The target was 50S ribosomal protein L30 from Candidatus Woesearchaeota: MADGEDQIAEIKKNLKEDKIVIGTKEVMRELQKGGLSKIFFASNPSAKTEGDISSYARVIGCPTEKLAIPNDELGTVCKKQFFISVVGIKK

The starting binder was a nanobody of 116 residues, numbered sequentially rather than by an antibody scheme: QVQLQESGGGLVQPGGSLRLSCAASGDVDSIIILGWYRQSPGKQRELVATIFIAFGLSHVYSVKGRFTISRENAKNAWYLQMNSLKPEDTGVYYCHAVRSGDRESWGQGTQVTVSS

Predicted structure:
Amino acid sequence: MADGEDQIAEIKKNLKEDKIVIGTKEVMRELQKGGLSKIFFASNPSAKTEGDISSYARVIGCPTEKLAIPNDELGTVCKKQFFISVVGIKK
Amino acid sequence: QVQLQESGGGLVQPGGSLRLSCAASGDVDSIIILGWYRQSPGKQRELVATIFIAFGLSHVYSVKGRFTISRENAKNAWYLQMNSLKPEDTGVYYCHAVRSGDRESWGQGTQVTVSS
Repeated sequence: MADGEDQIAEIKKNLKEDKIVIGTKEVMRELQKGGLSKIFFASNPSAKTEGDISSYARVIGCPTEKLAIPNDELGTVCKKQFFISVVGIKK
Repeated sequence: QVQLQESGGGLVQPGGSLRLSCAASGDVDSIIILGWYRQSPGKQRELVATIFIAFGLSHVYSVKGRFTISRENAKNAWYLQMNSLKPEDTGVYYCHAVRSGDRESWGQGTQVTVSS
């Protein structure tokens, strides 16, 4: 599969299992509790959002990955009517 | 740049307490993560406690319930209260800061020894 297709499939699987956390505030809330196994960024988050969340994730030991799709497409993947720059997968 | 200096380490008996202090100077306003790590003999440096300063909020994370991190509002000092100390807590304790842009700073370390 192309590199981004495995990532999207992982998101869709976890969305079906109600294990997706959407958005900066919710990701940070779960990250501080150690409750995330992985974080995905859209291809186009703000530099501050991507940079700061990546720093927090590194300190906690939560892996991050960047998707090839932009935040409007990630919103569609998550079945939302708004742009999504970051999601987390719950442990 | 941010400069960090630890103090408060020392020799303590099992069951005792210590309070470590970290003093920070320089560009402290850009700090987004405050923390403490430790390195025990023969082990890698490990996270002990951290405070995330994010999006108008402060969030506290501590690996051990016996240890509590706290800070000054100005981000120029933070502390590690260590209670019910055990011999396995022996090691060098480092204060740690990350500024926006993933720019890390470390103190030189302060020795904590828990022994009868």

The site lay on target helices, where Met28, Tyr56, Val59 and Ile60 formed a largely nonpolar patch bordered by Gln32, Asp52, Ser55 and Arg58. The binder covered the patch mainly with its CDR1 and CDR2 loops, while CDR3 supplied hydrogen bonds and salt bridges. All structures here were predicted, and the outcomes were computed from them rather than measured. Each step altered the template, meaning the best design so far.

The first step, Thr50Trp, replaced a small CDR2 residue resting on target Val59. The variant ranked far lower, and no reliable binding pose emerged. The bulky indole may have found no room between the proteins.

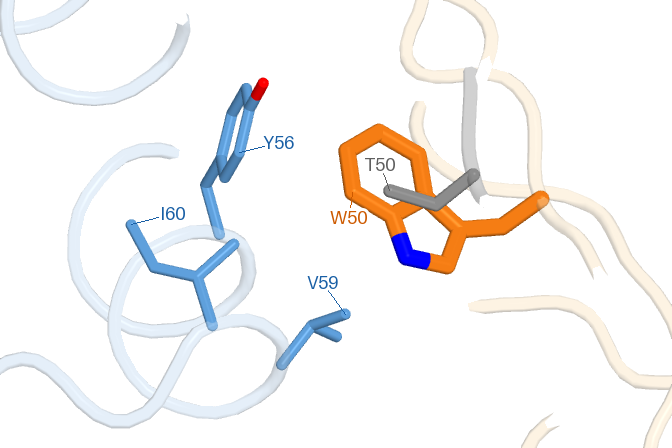
Thr50Trp near target Tyr56, Val59 and Ile60, with the old side chain gray, the new one orange and target residues blue. These views use one predicted model apiece and draw its polar contacts as dashes; the text goes by what most predictions agree on, which may be fewer bonds.

Ile32Leu, Ile33Gly and Phe52Tyr changed residues that all touched target Tyr56, the latter two also reaching Val59. The predicted effect was strongly negative, and the complex could not be modelled with confidence. Glycine may have left a cavity, although the other swaps could share the blame.

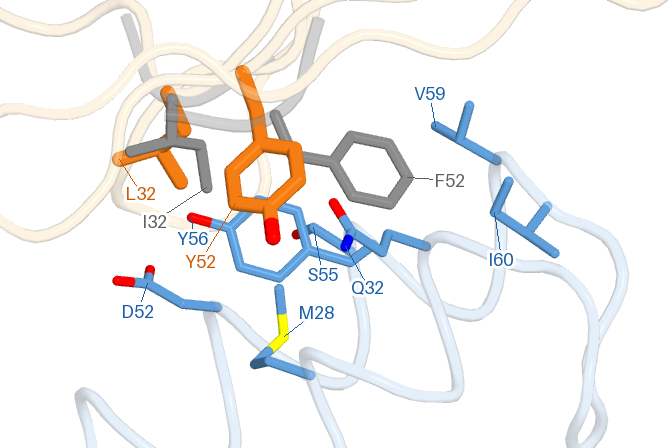
Phe52Tyr and Ile32Leu, laid onto the template's pose, near target Asp52, Tyr56 and Val59.

Ile32Leu was next combined with Ile53Leu and Asp102Trp. Binder Ile32 lay against target Asp52 and Tyr56, binder Ile53 made a backbone hydrogen bond to that tyrosine, and Asp102 in CDR3 engaged target Ser55 and Arg58. The set was predicted to impair binding. Both leucines largely withdrew from Tyr56, and tryptophan traded polar bonds for packing. Binder Glu104 also lost its salt bridge to Arg58, suggesting that added bulk compensated poorly for charge pairing.

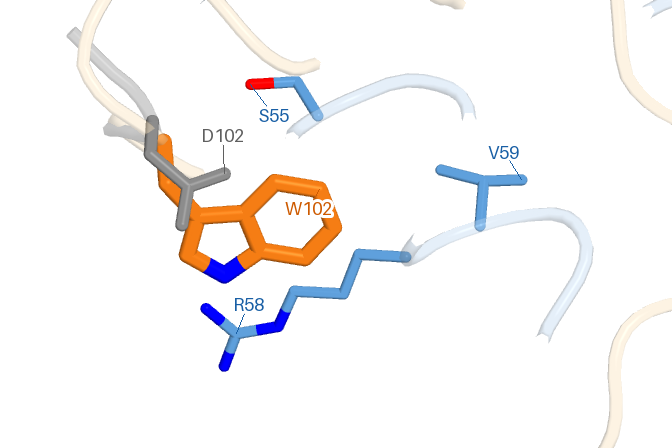
Asp102Trp beside target Ser55, Arg58 and Val59.

Ile32Met, Ile33Met and Glu104Trp altered the CDR1 pair on target Tyr56 and the glutamate paired with target Arg58. This design ranked lower. Its placement was uncertain, leaving more flexible side chains and a lost charge as possible causes.

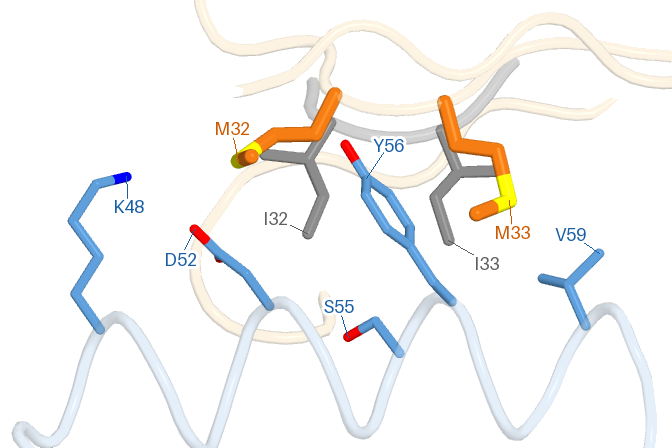
Ile33Met and Ile32Met near target Asp52, Tyr56 and Val59.

In CDR2, Ile53Val and Ala54Ser changed residues contacting target Tyr56, while His59Tyr replaced a hydrogen-bond partner of target Gln32. Together they were predicted to improve binding, and the variant became the template. The valine had no lasting contact, but the serine hydrogen-bonded to target Lys48 and Asp52, and the tyrosine spread over target Met28, Arg29 and Gln32. A small hydroxyl plausibly suited the charged rim, though this step isolated none of the swaps.

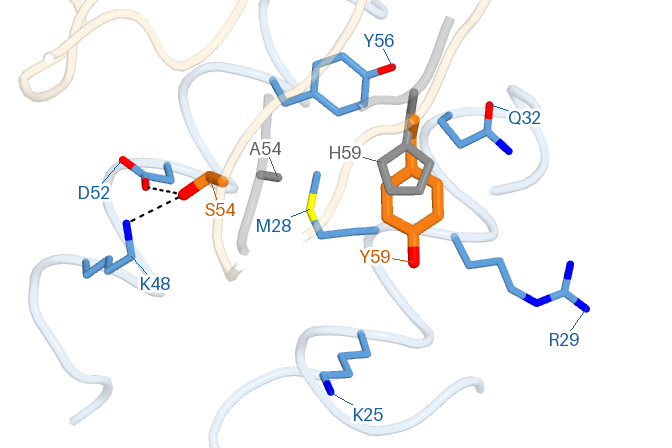
His59Tyr and Ala54Ser with target Met28, Arg29, Gln32, Lys48 and Asp52.

Tyr59Gln removed the new ring from target Met28, Arg29 and Gln32, and Val98Ser changed a CDR3 residue that only grazed target Ser55, Arg58 and Val59. The pair ranked far lower and gave no dependable pose. Either lost ring packing or weaker support for CDR3 could have been responsible.

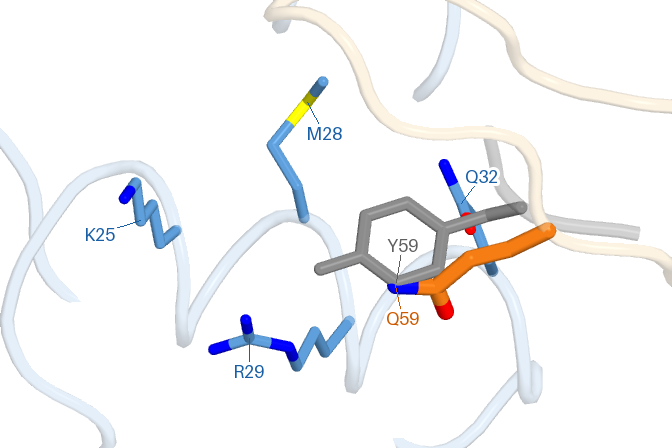
Tyr59Gln near target Met28, Arg29 and Gln32.

Ile33Val, Thr50Ile and Phe52Glu all changed residues then touching target Tyr56. They were predicted to impair binding severely, and the binder could not be placed reliably. One likely difficulty was a carboxylate where a phenyl ring had met target Met28 and the acidic Asp52.

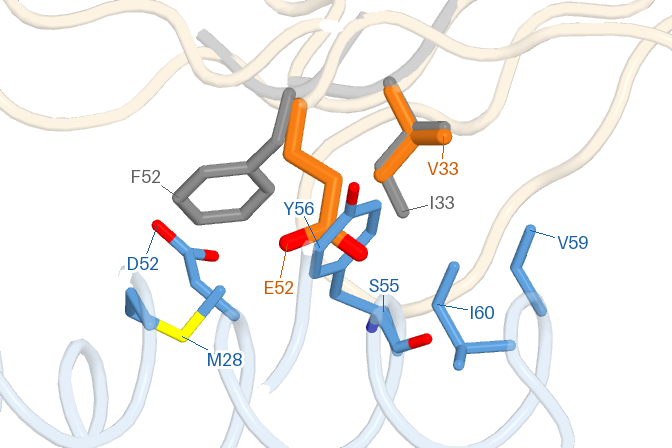
Phe52Glu and Ile33Val, laid onto the template's pose, near target Met28, Asp52 and Tyr56.

Gly56Asn changed a CDR2 residue with no persistent target contact, and Glu104Asp shortened an acid paired with target Arg58. The predicted effect was positive, and both swaps were carried forward. Aspartate kept the salt bridge, while asparagine found no steady partner. The contacts did not explain the gain.

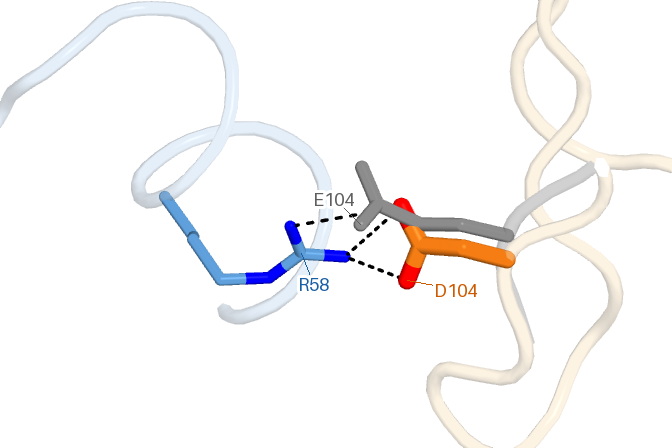
Glu104Asp beside target Arg58.

Phe55Trp enlarged a CDR2 ring lying on target Thr24, Lys48, Thr49 and Asp52, while Asp104Leu replaced a partner of target Arg58. The result ranked far lower. Tryptophan still packed and even hydrogen-bonded to Asp52, but leucine made no stable contact. The missing salt bridge was a plausible cause, although the larger ring could not be cleared.

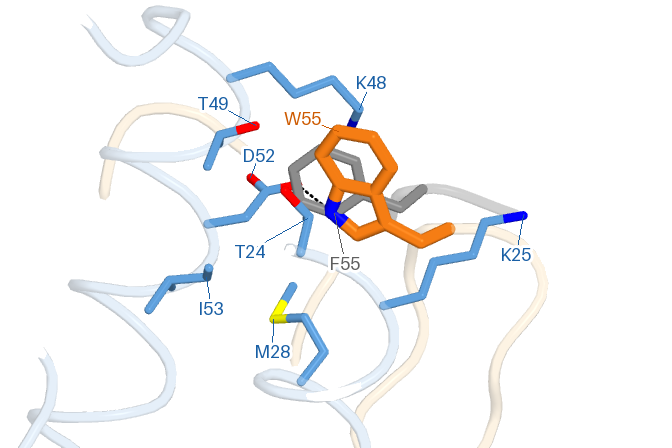
Phe55Trp among target Thr24, Met28, Lys48 and Asp52.

Phe52Val, Phe55Tyr and Asp104Tyr altered the ring on target Met28 and Tyr56, the ring near target Thr24, and the acid on target Arg58. The predicted effect was strongly negative. No trustworthy complex resulted, perhaps because aromatic packing and charge pairing were disturbed together.

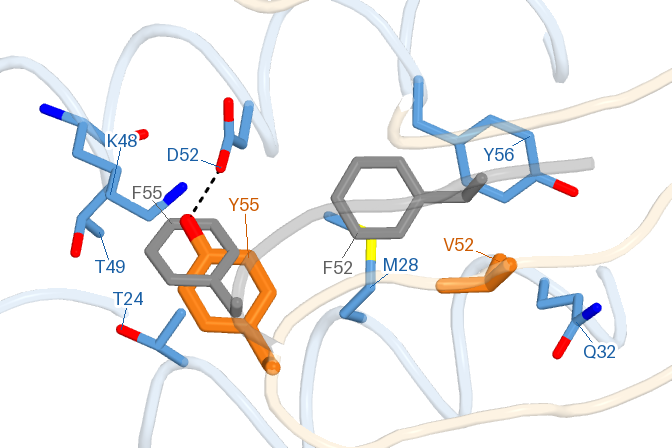
Phe55Tyr and Phe52Val near target Thr24, Met28 and Tyr56.

Asp102Pro, made alone, replaced the CDR3 residue that hydrogen-bonded to target Ser55 and formed a salt bridge with Arg58. It was predicted to impair binding. Proline merely brushed Ser55, so the loss probably reflected the missing carboxylate, with backbone restriction possibly adding to it.

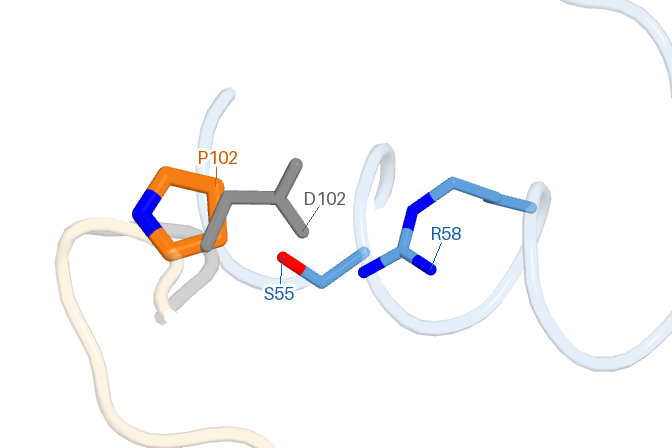
Asp102Pro beside target Ser55 and Arg58.

Leu57Ile changed a CDR2 contact with target Lys25, and Asp104Pro replaced the other acid on target Arg58. This variant ranked far lower. The binder shifted, bringing isoleucine against target Gln32 with a backbone hydrogen bond, while proline had no steady partner. The poor result again accompanied loss of the acid at binder position 104, though that loss was not isolated.

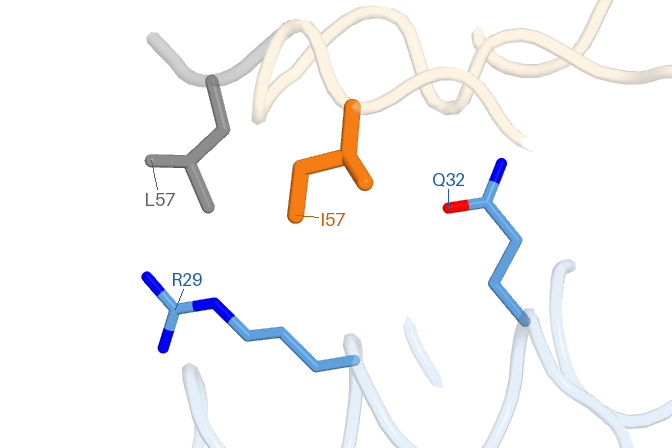
Leu57Ile near target Arg29 and Gln32, with the old binder laid onto the new pose.

Ser54Ala reversed an earlier swap, removing the hydroxyl bonded to target Lys48 and Asp52. The predicted effect was negative. Alanine returned to target Tyr56, and binder Phe55 lost contact with target Lys48 and Thr49. Serine was thus preferable in this template, probably because it held the loop against the charged rim.

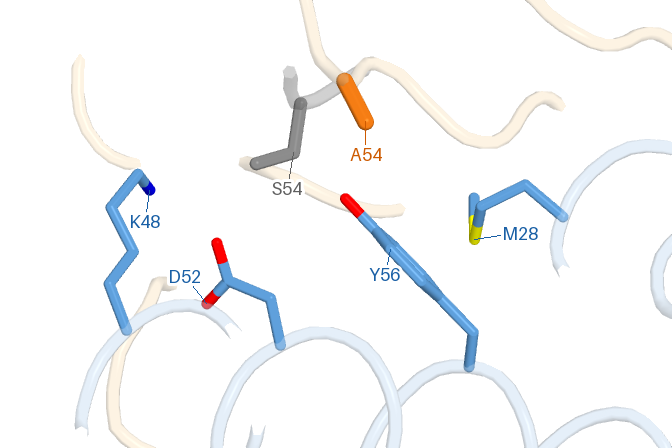
Ser54Ala near target Lys48, Asp52 and Tyr56.

Tyr59His was another reversal, at the ring lying over target Met28, Arg29 and Gln32. It ranked higher and became the template. The pose shifted: histidine lay against target Gln32 and Lys33, binder Thr50 gained a backbone hydrogen bond to Gln32, and CDR1 regained packing on target Tyr56 and Val59. Binder Ser54 gave up its hydrogen bonds. The smaller ring may have allowed a better overall seating, which suggested that tyrosine had not driven the earlier gain.

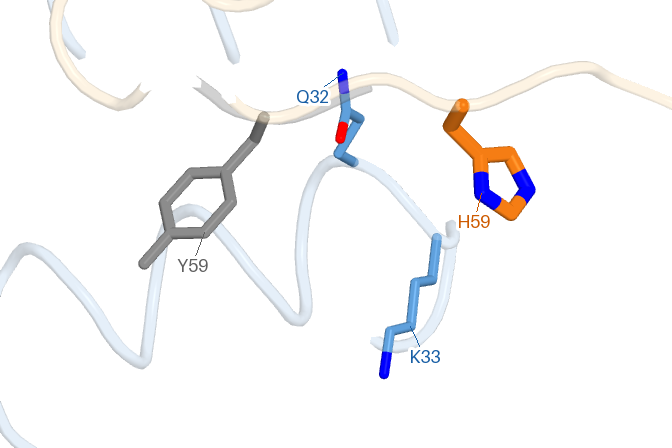
Tyr59His beside target Gln32 and Lys33, with the old binder laid onto the new pose.

Ile32Met changed a contact with target Asp52 and Tyr56, and Ser54Arg replaced a residue now only skimming that tyrosine. The ranking was essentially unchanged, and the template was retained. Methionine kept the same partners. Arginine formed a salt bridge with Asp52 but approached target Lys48, so attraction and repulsion may have cancelled.

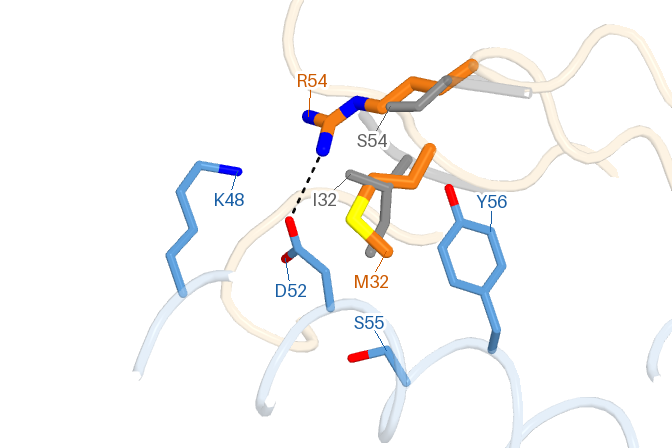
Ile32Met and Ser54Arg near target Lys48, Asp52 and Tyr56.

Phe52Val, now made alone, replaced a ring nestled among target Met28, Leu31, Gln32, Tyr56 and Ile60. It was predicted to impair binding greatly. Valine reached only Met28 and Tyr56, and binder Thr50 lost its hydrogen bonds to Gln32. The phenyl ring apparently both filled the nonpolar patch and steadied the neighbouring polar contacts.

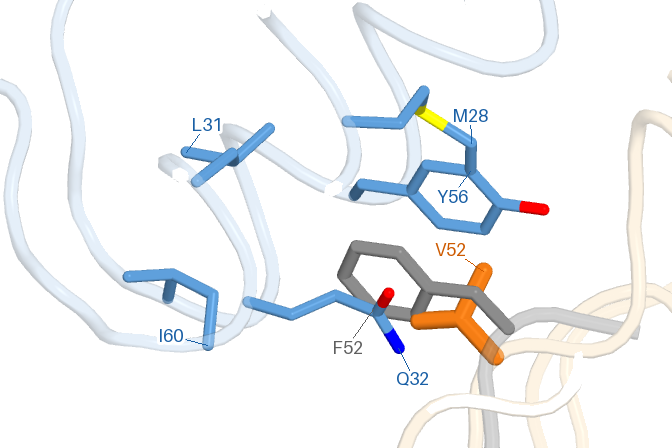
Phe52Val among target Met28, Leu31, Gln32, Tyr56 and Ile60.

Leu57Met changed a residue now lying on target Met28 and Arg29, and Asp102Ile replaced the partner of target Ser55 and Arg58. The pair ranked lower. Methionine preserved a backbone hydrogen bond to target Gln32 and touched Lys25 in place of Met28, whereas isoleucine scarcely reached Arg58. The lost acid was the likelier cause, in keeping with Asp102Pro.

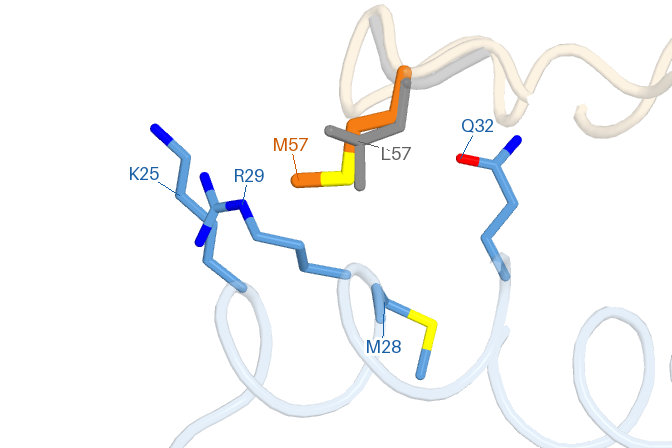
Leu57Met near target Lys25, Met28, Arg29 and Gln32.

Ile51Met in CDR2 and Gly101Ile in CDR3 altered residues in glancing contact with target Gln32 and Asp52, respectively. Their predicted effect was negative. Both contacts remained marginal, and binder Phe55 lost touch with target Lys25, which offered little explanation.

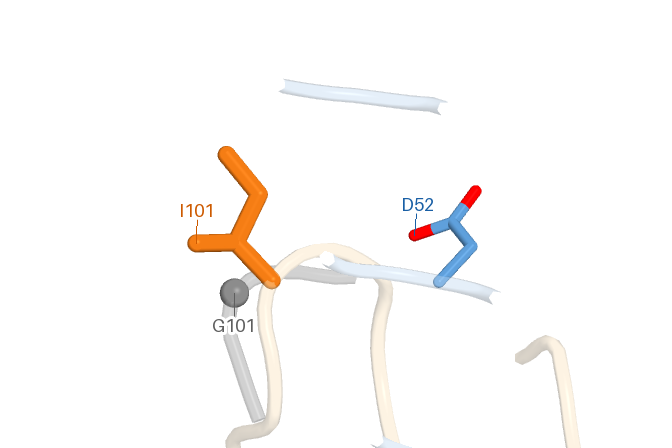
Gly101Ile beside target Asp52.

Ile33Leu changed a contact with target Tyr56 and Val59, and Leu57Tyr one with target Met28 and Arg29. The predicted effect was about neutral, so the template stood. Both residues kept their partners, and tyrosine added a hydrogen bond to Arg29, while binder Ser100 lost its bond to target Asp52. Gains and losses may have balanced.

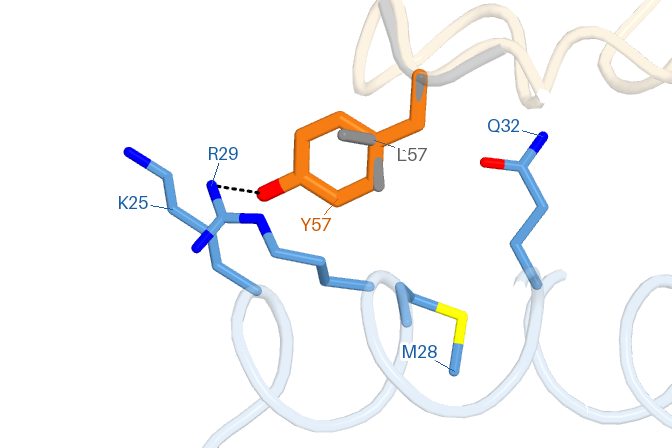
Leu57Tyr near target Met28, Arg29 and Gln32.

The best design carried Ile53Val, Ala54Ser, Gly56Asn and Glu104Asp, with histidine restored at position 59. It ranked far higher than the start and had a confidently predicted interface. Its sequence was: QVQLQESGGGLVQPGGSLRLSCAASGDVDSIIILGWYRQSPGKQRELVATIFVSFNLSHVYSVKGRFTISRENAKNAWYLQMNSLKPEDTGVYYCHAVRSGDRDSWGQGTQVTVSS

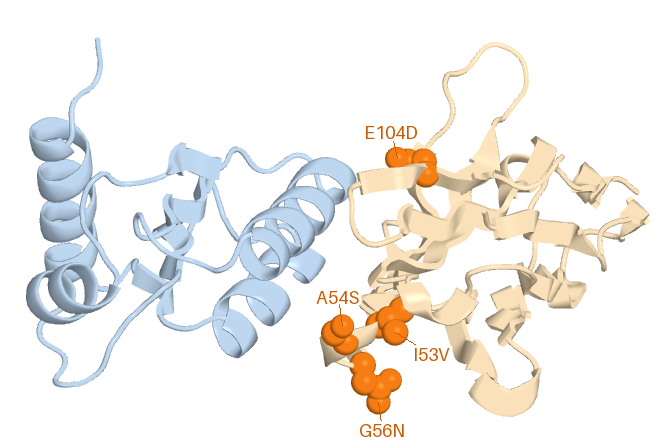
The final complex, with the target pale blue, the binder pale orange and side chains differing from the start as orange spheres.

The predictions favored a binder with a nonpolar centre and well-matched polar edges. At the centre, binder Phe52 supplied an aromatic ring for the patch around target Met28, Tyr56 and Ile60, supported by binder Phe55 and by aliphatic side chains at positions 32 and 33. At one edge, binder Thr50, Leu57, His59 and Tyr61 gathered around target Gln32, with histidine preferred to tyrosine at 59. At the other, binder Ser100 bonded to target Asp52, and acids at 102 and 104 paired with target Arg58. Serine outranked alanine at binder position 54, although its hydrogen bonds depended on the pose.

Some variation was tolerated, namely Ile32Met with Ser54Arg and Ile33Leu with Leu57Tyr. The changes to avoid in the binder were tryptophan at 50, a small side chain at 52, and removal of either CDR3 acid, since every variant lacking one ranked lower, even when it gained packing elsewhere.